Engineer: This site on small ribosomal subunit protein bS6, from a Planctomycetota bacterium, mixes arginines, lysines and carboxylates with exposed leucines. How does an antibody Fv cover the greasy parts without stranding the charges?

Target sequence: MADLMPELRGDIEPKPRLYEGMFIVDINRVGTDDRSVKRAVHSLLEKHGAKVLVSTRWAEREFCYPIKKQTRGIYHLVYFECKPEKIAEIKRDCYLSGDILRVMMLRVKRVPDKVALPDGGSLELDKERTTI

Starting Fv: VH: DVQLQESGPSLVKPSQTLSLTCSVTGDSNPDGGRSWIRKFPGNRLEYMGYVLDEDDTFYNPSLKSRISITRDTSKNQYYLDLNSVTTEDTATYYCANGFLDYWGQGTLVTVSA VL: DIVLTQSPATLSVTPGNSVSLSCRASQSVGYNLHWYQQKSHESPRLLIKYADIRESGIPSRFRGRGRGTRFRLSINSVETEDFGMYFCQQFYSDPNTFGGGTKLEIK

Co-folded model of the target and the binder:
Amino acid sequence: MADLMPELRGDIEPKPRLYEGMFIVDINRVGTDDRSVKRAVHSLLEKHGAKVLVSTRWAEREFCYPIKKQTRGIYHLVYFECKPEKIAEIKRDCYLSGDILRVMMLRVKRVPDKVALPDGGSLELDKERTTI
Amino acid sequence: DVQLQESGPSLVKPSQTLSLTCSVTGDSNPDGGRSWIRKFPGNRLEYMGYVLDEDDTFYNPSLKSRISITRDTSKNQYYLDLNSVTTEDTATYYCANGFLDYWGQGTLVTVSA
Amino acid sequence: DIVLTQSPATLSVTPGNSVSLSCRASQSVGYNLHWYQQKSHESPRLLIKYADIRESGIPSRFRGRGRGTRFRLSINSVETEDFGMYFCQQFYSDPNTFGGGTKLEIK
Repeated sequence: MADLMPELRGDIEPKPRLYEGMFIVDINRVGTDDRSVKRAVHSLLEKHGAKVLVSTRWAEREFCYPIKKQTRGIYHLVYFECKPEKIAEIKRDCYLSGDILRVMMLRVKRVPDKVALPDGGSLELDKERTTI
Repeated sequence: DVQLQESGPSLVKPSQTLSLTCSVTGDSNPDGGRSWIRKFPGNRLEYMGYVLDEDDTFYNPSLKSRISITRDTSKNQYYLDLNSVTTEDTATYYCANGFLDYWGQGTLVTVSA
Repeated sequence: DIVLTQSPATLSVTPGNSVSLSCRASQSVGYNLHWYQQKSHESPRLLIKYADIRESGIPSRFRGRGRGTRFRLSINSVETEDFGMYFCQQFYSDPNTFGGGTKLEIK
């Protein structure tokens, strides 16, 4: 590997990468209104320098198996930019918090125009709603 | 409903180790973090640290290597050890869940010779 | 460490009147700020999470607002059960820190 060469090009520092995050939110602790759900999710992301690009409810579902003794929750979908070294810290904060039952984060190349829903439909993503 | 209860000695001599237990009942998130906080005379609160599991802990740098927080998941109990105490460690000690939305009743620990 | 400065230190009020408590952070904490009430001989009780989301079971007369470095807790029409200590707490940066508290007492 020619890793010394990246340092000369100014790209040796970890750069923010784009992530898709699915946050399963405990509705008994947070409620179901969008403001409360977004506050619980965005507070954890933003404290680690993440920039939220898209934030939307994906589903509210009954679980096939209880998650931490809960039978339903809100699946909240987020696209965000974050330095890769912060992902473990975000996961740790979710486990500290009881507001997030589960988090799944995946590095992606772009924010899609739409995403599949669990029941076969699709959800159109509106990037302008999440910028302010 | 989540309930937390601190237990341990109310009096500890200087240079000894303060050891407290937090017993948790009614918790639907047994894998969540547990925190220790103390309140000094004069109402100053200090966050001491948390444990998620044996290798995933955080300790306030102000306590350096004096502090250890551990857990026994099978008993749903969490432990605080604070070594080499002085009278400045006299405080009410609380356990809480990770985001501090549920707190125990607190236990006063006095450190005196 | 992020310093939280609460003011005033003591606030004397006649029941029925409204008050506003201040918490200022030494650097931005975004919305990562909680408000607690602690009455004599009790443990802290969470009132407001994420700066402005009222915890379940908390009366609507309690309202939080703010973002970044300046936060306020308002209590409309204070009731006798509201007297006690109020703390802000940030969880933006480790270690978590607390403000010095505001004592709300009867006038």

Analyst: Every structure and binding effect here is a computational judgment of a modelled interface, not a measurement. H: and L: mark the binder's heavy and light chains, target residues have no prefix, and numbering runs sequentially along each chain. The reference is the best design so far.

Engineer: We begin with glutamate in place of H:Ser28, which grazes Lys68, Lys69 and Gln70, and phenylalanine in place of L:Asn96, which has no stable contact. How does this stack up against the start?

Analyst: Ahead on predicted binding, so it becomes the reference. Neither new residue holds the target steadily, but H:Phe99 gains packing against Asp93, and H:Asp101 against Arg29. The benefit may be indirect.

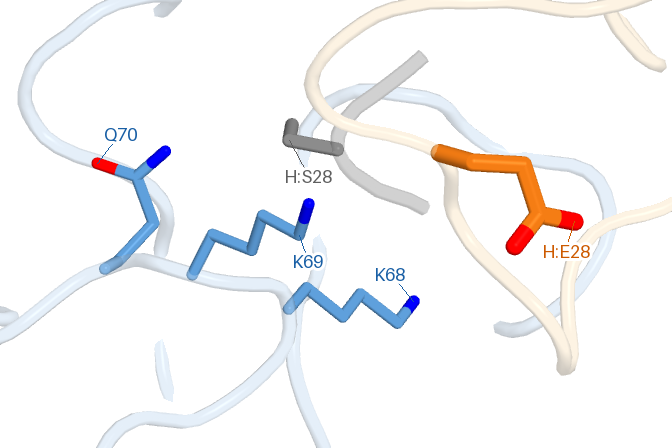
Glutamate in place of H:Ser28 near Lys68, Lys69 and Gln70, with the old side chain gray, the new orange and target residues blue. Each close-up shows one of several predicted models, with close polar atoms joined by dashes; the text follows the consensus of the predictions, so the two can differ.

Engineer: Next come arginine in place of H:Phe99, arginine in place of L:Tyr31 and asparagine in place of the noncontacting L:Phe96. H:Phe99 lies against Leu44, Asp93, Leu96 and Ser97, and L:Tyr31 against Arg39. Would this disrupt binding?

Analyst: Yes, severely in the prediction. H:Arg99 pairs with Asp99 but gives up the leucines, while L:Arg31 puts positive charge beside Arg39. Lost hydrophobic packing and repulsion probably both contribute.

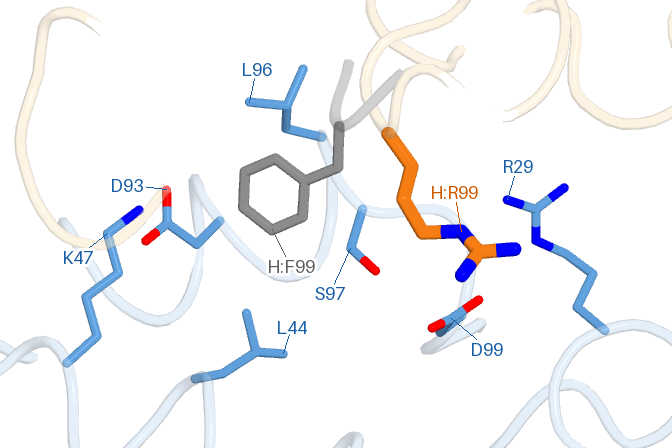
Arginine in place of H:Phe99, with Leu44, Leu96, Ser97 and Asp99.

Engineer: What's the outcome of alanine in place of H:Gly32 and leucine in place of L:Asn32? The glycine brushes Tyr95. The asparagine touches Ser43 and Lys47 and hydrogen-bonds to the Ser43 backbone.

Analyst: A reduction in predicted binding. Alanine still only brushes Tyr95, and leucine keeps the packing without the hydrogen bond. The packing gained in round one also disappears, so these losses may outweigh any added burial in this pose.

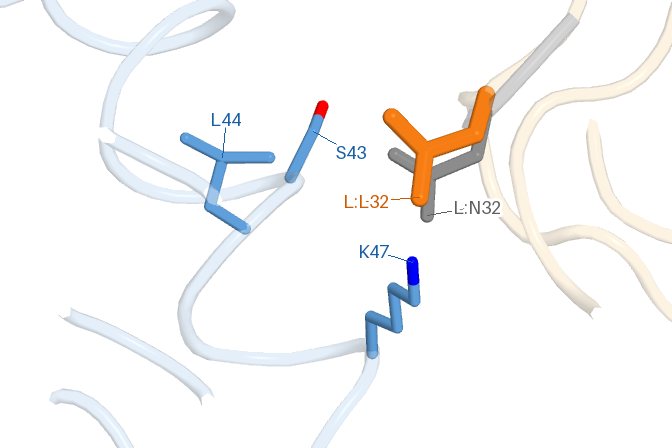
Leucine in place of L:Asn32, with Ser43, Leu44 and Lys47.

Engineer: Take tryptophan in place of H:Phe99, on the leucine patch, and tyrosine in place of L:Asp52, which salt-bridges Arg35 and Arg39. Good idea or bad?

Analyst: Bad idea; expected binding drops sharply. The variant has no reliable pose, so its contacts can't be read. An oversized ring and the missing charge are both plausible causes.

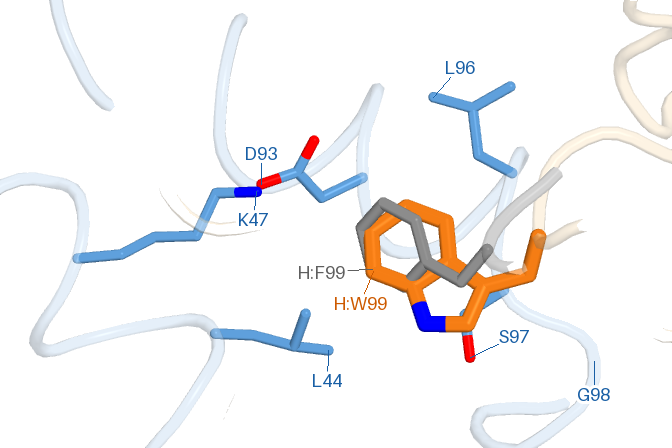
Tryptophan in place of H:Phe99, with Leu44, Asp93, Leu96 and Ser97.

Engineer: Now alanine in place of H:Gly98, glycine in place of H:Asp101 and aspartate in place of L:Glu55. H:Gly98 skims Leu96, H:Asp101 salt-bridges Arg29, and L:Glu55 just reaches that arginine. How does this compare with the reference?

Analyst: Far behind on computed binding, again without a dependable pose. Removing Arg29's charge partner is a reasonable suspect, though the changes aren't separated.

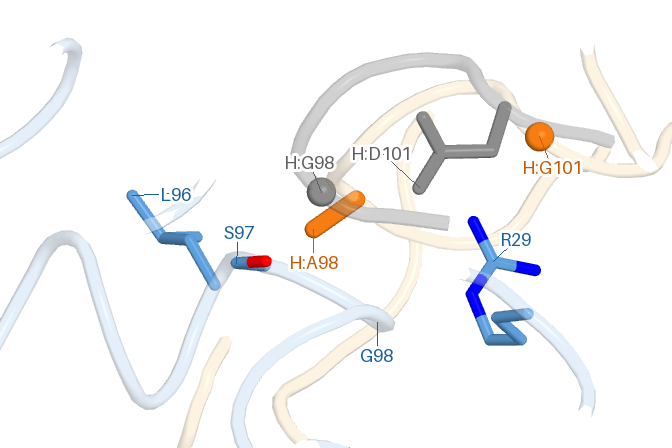
Glycine in place of H:Asp101 and alanine in place of H:Gly98, with Arg29 and Leu96.

Engineer: This round has serine in place of H:Glu28, asparagine in place of H:Asp53 and phenylalanine in place of L:Tyr31. Only the tyrosine has a steady contact, with Arg39. Would binding suffer?

Analyst: No, predicted binding improves, and all three carry forward. H:Ser28 hydrogen-bonds to the backbones of Lys68 and Lys69, and H:Gly33 gains a backbone bond with Tyr95, both of which may help. L:Phe31 still rests on Arg39, suggesting the hydroxyl is dispensable. H:Asn53 has no lasting contact.

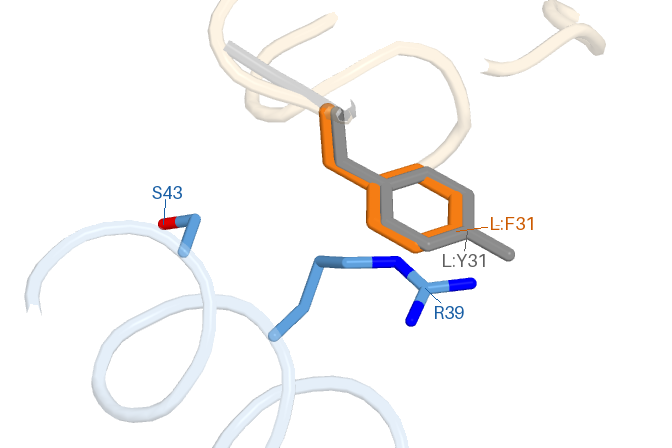
Phenylalanine in place of L:Tyr31, with Arg39 and Ser43.

Engineer: What comes of isoleucine in place of L:Asn32 and threonine in place of L:Tyr50? The asparagine still bonds to Ser43. The tyrosine covers Arg39, Ala40 and Ser43 and hydrogen-bonds to Asp99.

Analyst: A large reduction in modelled binding. Isoleucine touches Ser43 and Lys47 without the hydrogen bond, and threonine reaches only Arg39. It seems too short to replace a ring spanning from the helix to Asp99, though either change could contribute.

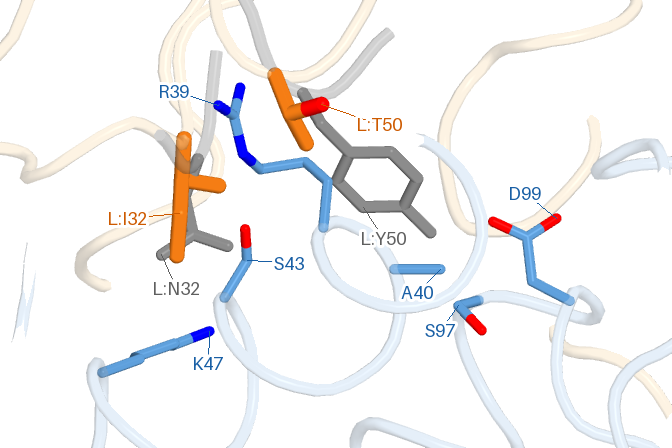
Threonine in place of L:Tyr50 and isoleucine in place of L:Asn32, with Arg39, Ser43, Lys47 and Asp99.

Engineer: Is valine in place of H:Gly33, whose backbone bonds to that of Tyr95, a good idea or a bad one?

Analyst: A bad one; predicted binding falls. Valine packs against Tyr95 and Leu96, but the backbone bond goes and H:Leu52 leaves Arg92. A branched side chain probably hinders the loop's close approach.

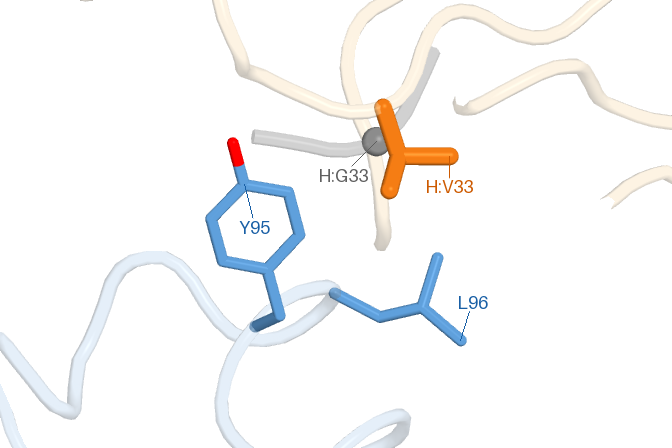
Valine in place of H:Gly33, with Tyr95 and Leu96.

Engineer: How does lysine in place of L:Asp52, the partner of Arg35 and Arg39, measure up against the reference?

Analyst: Far behind in the prediction. Both salt bridges vanish, lysine sits near the like charge of Arg39, and H:Gly33 and H:Phe99 lose backbone bonds. As a lone change, it suggests these arginines want an acid opposite them.

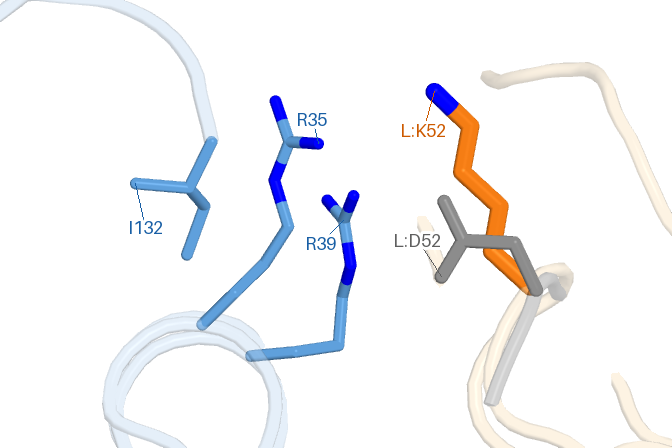
Lysine in place of L:Asp52, with Arg35 and Arg39.

Engineer: Consider tryptophan in place of H:Asn29, which touches Lys68, and leucine in place of L:Lys49. That framework lysine salt-bridges Asp99 and bonds to the Arg29 backbone. Would these disrupt binding?

Analyst: Yes, the computed loss is large, and no trustworthy pose emerges. Leucine cannot make lysine's polar links, and tryptophan may crowd its loop, but both explanations are conjecture.

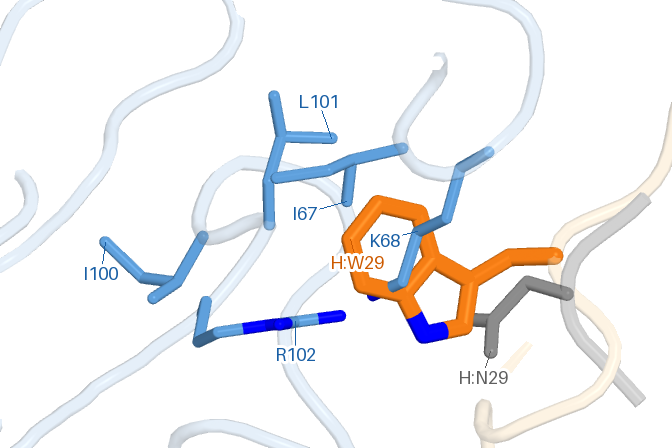
Tryptophan in place of H:Asn29, laid onto the earlier design's pose, with Lys68, Ile100 and Leu101.

Engineer: What's the binding outcome of leucine in place of H:Asn97, which lightly touches Leu96 and Gly98?

Analyst: A predicted improvement, making a new reference. Leucine itself only grazes Arg29. However, H:Asp27 now salt-bridges Arg29, H:Ser28 bonds to Asp26, and H:Asn29 bonds to the Gly98 backbone, while some contacts with Arg92, Asp93 and Tyr95 go. It likely works by resettling the first heavy-chain loop.

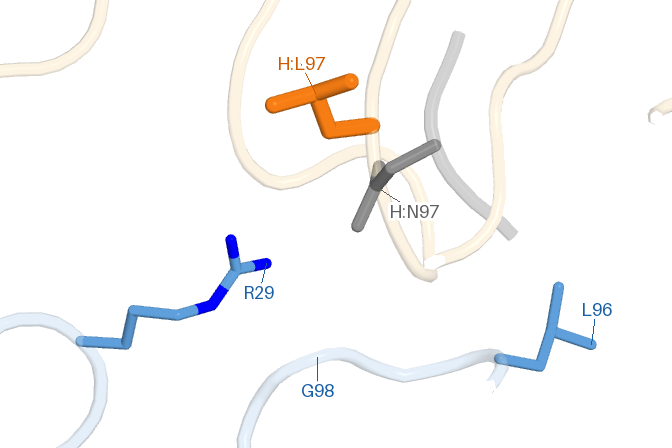
Leucine in place of H:Asn97, with Arg29, Leu96 and Gly98.

Engineer: Then there's arginine in place of H:Asn29 and tryptophan in place of L:Tyr50. The asparagine now bonds to Lys68 and the backbones of Gly98 and Ile100, while the tyrosine still links the helix and Asp99. Good idea or bad?

Analyst: Bad; expected affinity falls steeply. Arginine keeps the Ile100 bond and touches Gly98 and Leu101, but loses the other bonds. Tryptophan covers the helix without bonding to Asp99. Bulk apparently doesn't substitute for well-placed polar groups.

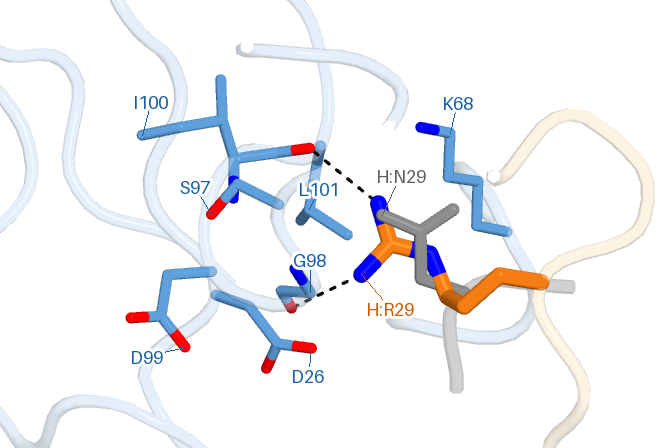
Arginine in place of H:Asn29, with Lys68, Gly98, Ile100 and Leu101.

Engineer: Next are tyrosine in place of L:Phe31, glycine in place of L:Asp52 and leucine in place of L:Phe91. The old residues respectively rest on Arg39, pair with Arg35 and Arg39, and bond through the backbone to Lys47. Where does this stand against the reference?

Analyst: Behind it on predicted binding. Tyrosine and leucine preserve those contacts, but glycine scarcely reaches the arginines, and H:Ser28 and H:Asn29 lose contacts too. The missing salt bridges are the likeliest cause.

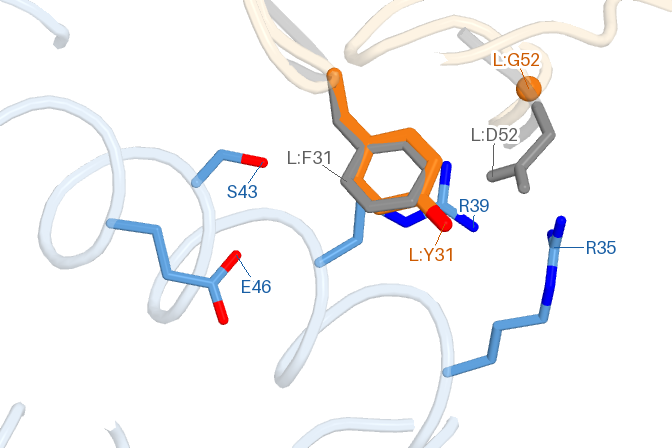
Tyrosine in place of L:Phe31 and glycine in place of L:Asp52, with Arg35 and Arg39.

Engineer: Alanine in place of H:Gly32 and leucine in place of L:Asn32 come up again. The glycine now skims Tyr95 and Leu96, and the asparagine skims Ser43 and Lys47. Would they disrupt binding?

Analyst: No, this time they enhance modelled binding, and both stay. Leucine packs against Ser43, Leu44 and Lys47, alanine makes only glancing contacts, and H:Phe99 gains a backbone bond with Ser97. Unlike in round three, the asparagine has no hydrogen bond to forfeit, which may explain the reversal.

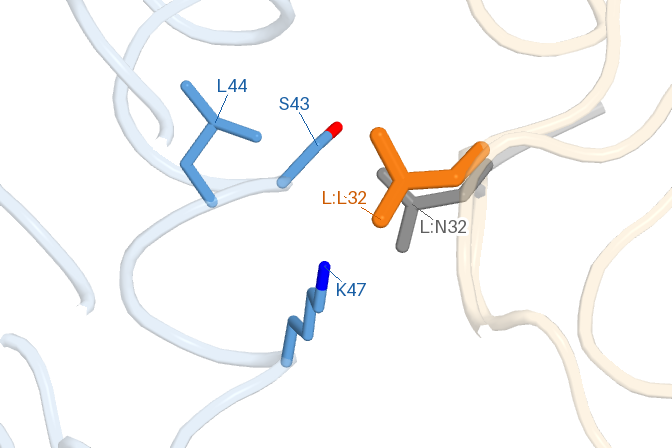
Leucine in place of L:Asn32, with Ser43, Leu44 and Lys47.

Engineer: Which design is best overall?

Analyst: That one, with a confidently modelled interface and predicted binding far better than the start's. Its sequence is: VH: DVQLQESGPSLVKPSQTLSLTCSVTGDSNPDAGRSWIRKFPGNRLEYMGYVLNEDDTFYNPSLKSRISITRDTSKNQYYLDLNSVTTEDTATYYCALGFLDYWGQGTLVTVSA VL: DIVLTQSPATLSVTPGNSVSLSCRASQSVGFLLHWYQQKSHESPRLLIKYADIRESGIPSRFRGRGRGTRFRLSINSVETEDFGMYFCQQFYSDPFTFGGGTKLEIK

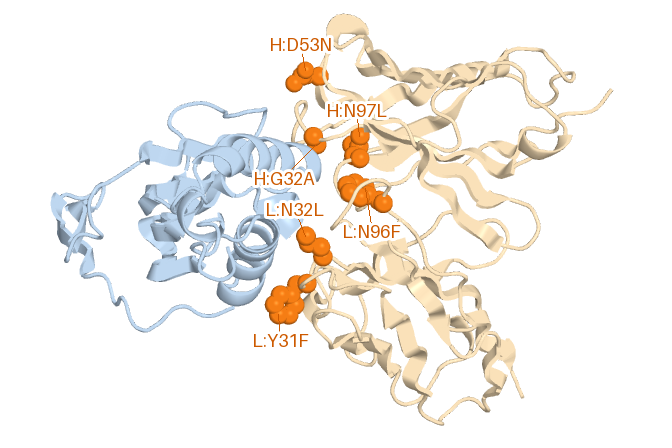
The whole final complex, with the target pale blue, the binder pale orange and side chains that differ from the start as orange spheres.

Engineer: So what does this target want?

Analyst: The predictions favor acids facing its arginines: L:Asp52 at Arg35 and Arg39, H:Asp101 at Arg29 and, though never varied, H:Asp56 at Arg92. They favor H:Phe99 on Leu44 and Leu96, an aromatic ring at L:31 against Arg39, and L:Tyr50 lying on the helix with its hydroxyl reaching Asp99.

Small polar residues suit H:28 and H:29, and lysine suits L:49. Leucine is favored at H:97, apparently indirectly, and L:Leu32 with H:Ala32 is favored only in the later setting.

They argue against removing or reversing the charge at L:52, and against valine at H:33. Less certainly, because those changes come in groups, they discourage arginine facing Arg39 and replacing the rings at H:99 or L:50 with something charged, shorter or bulkier.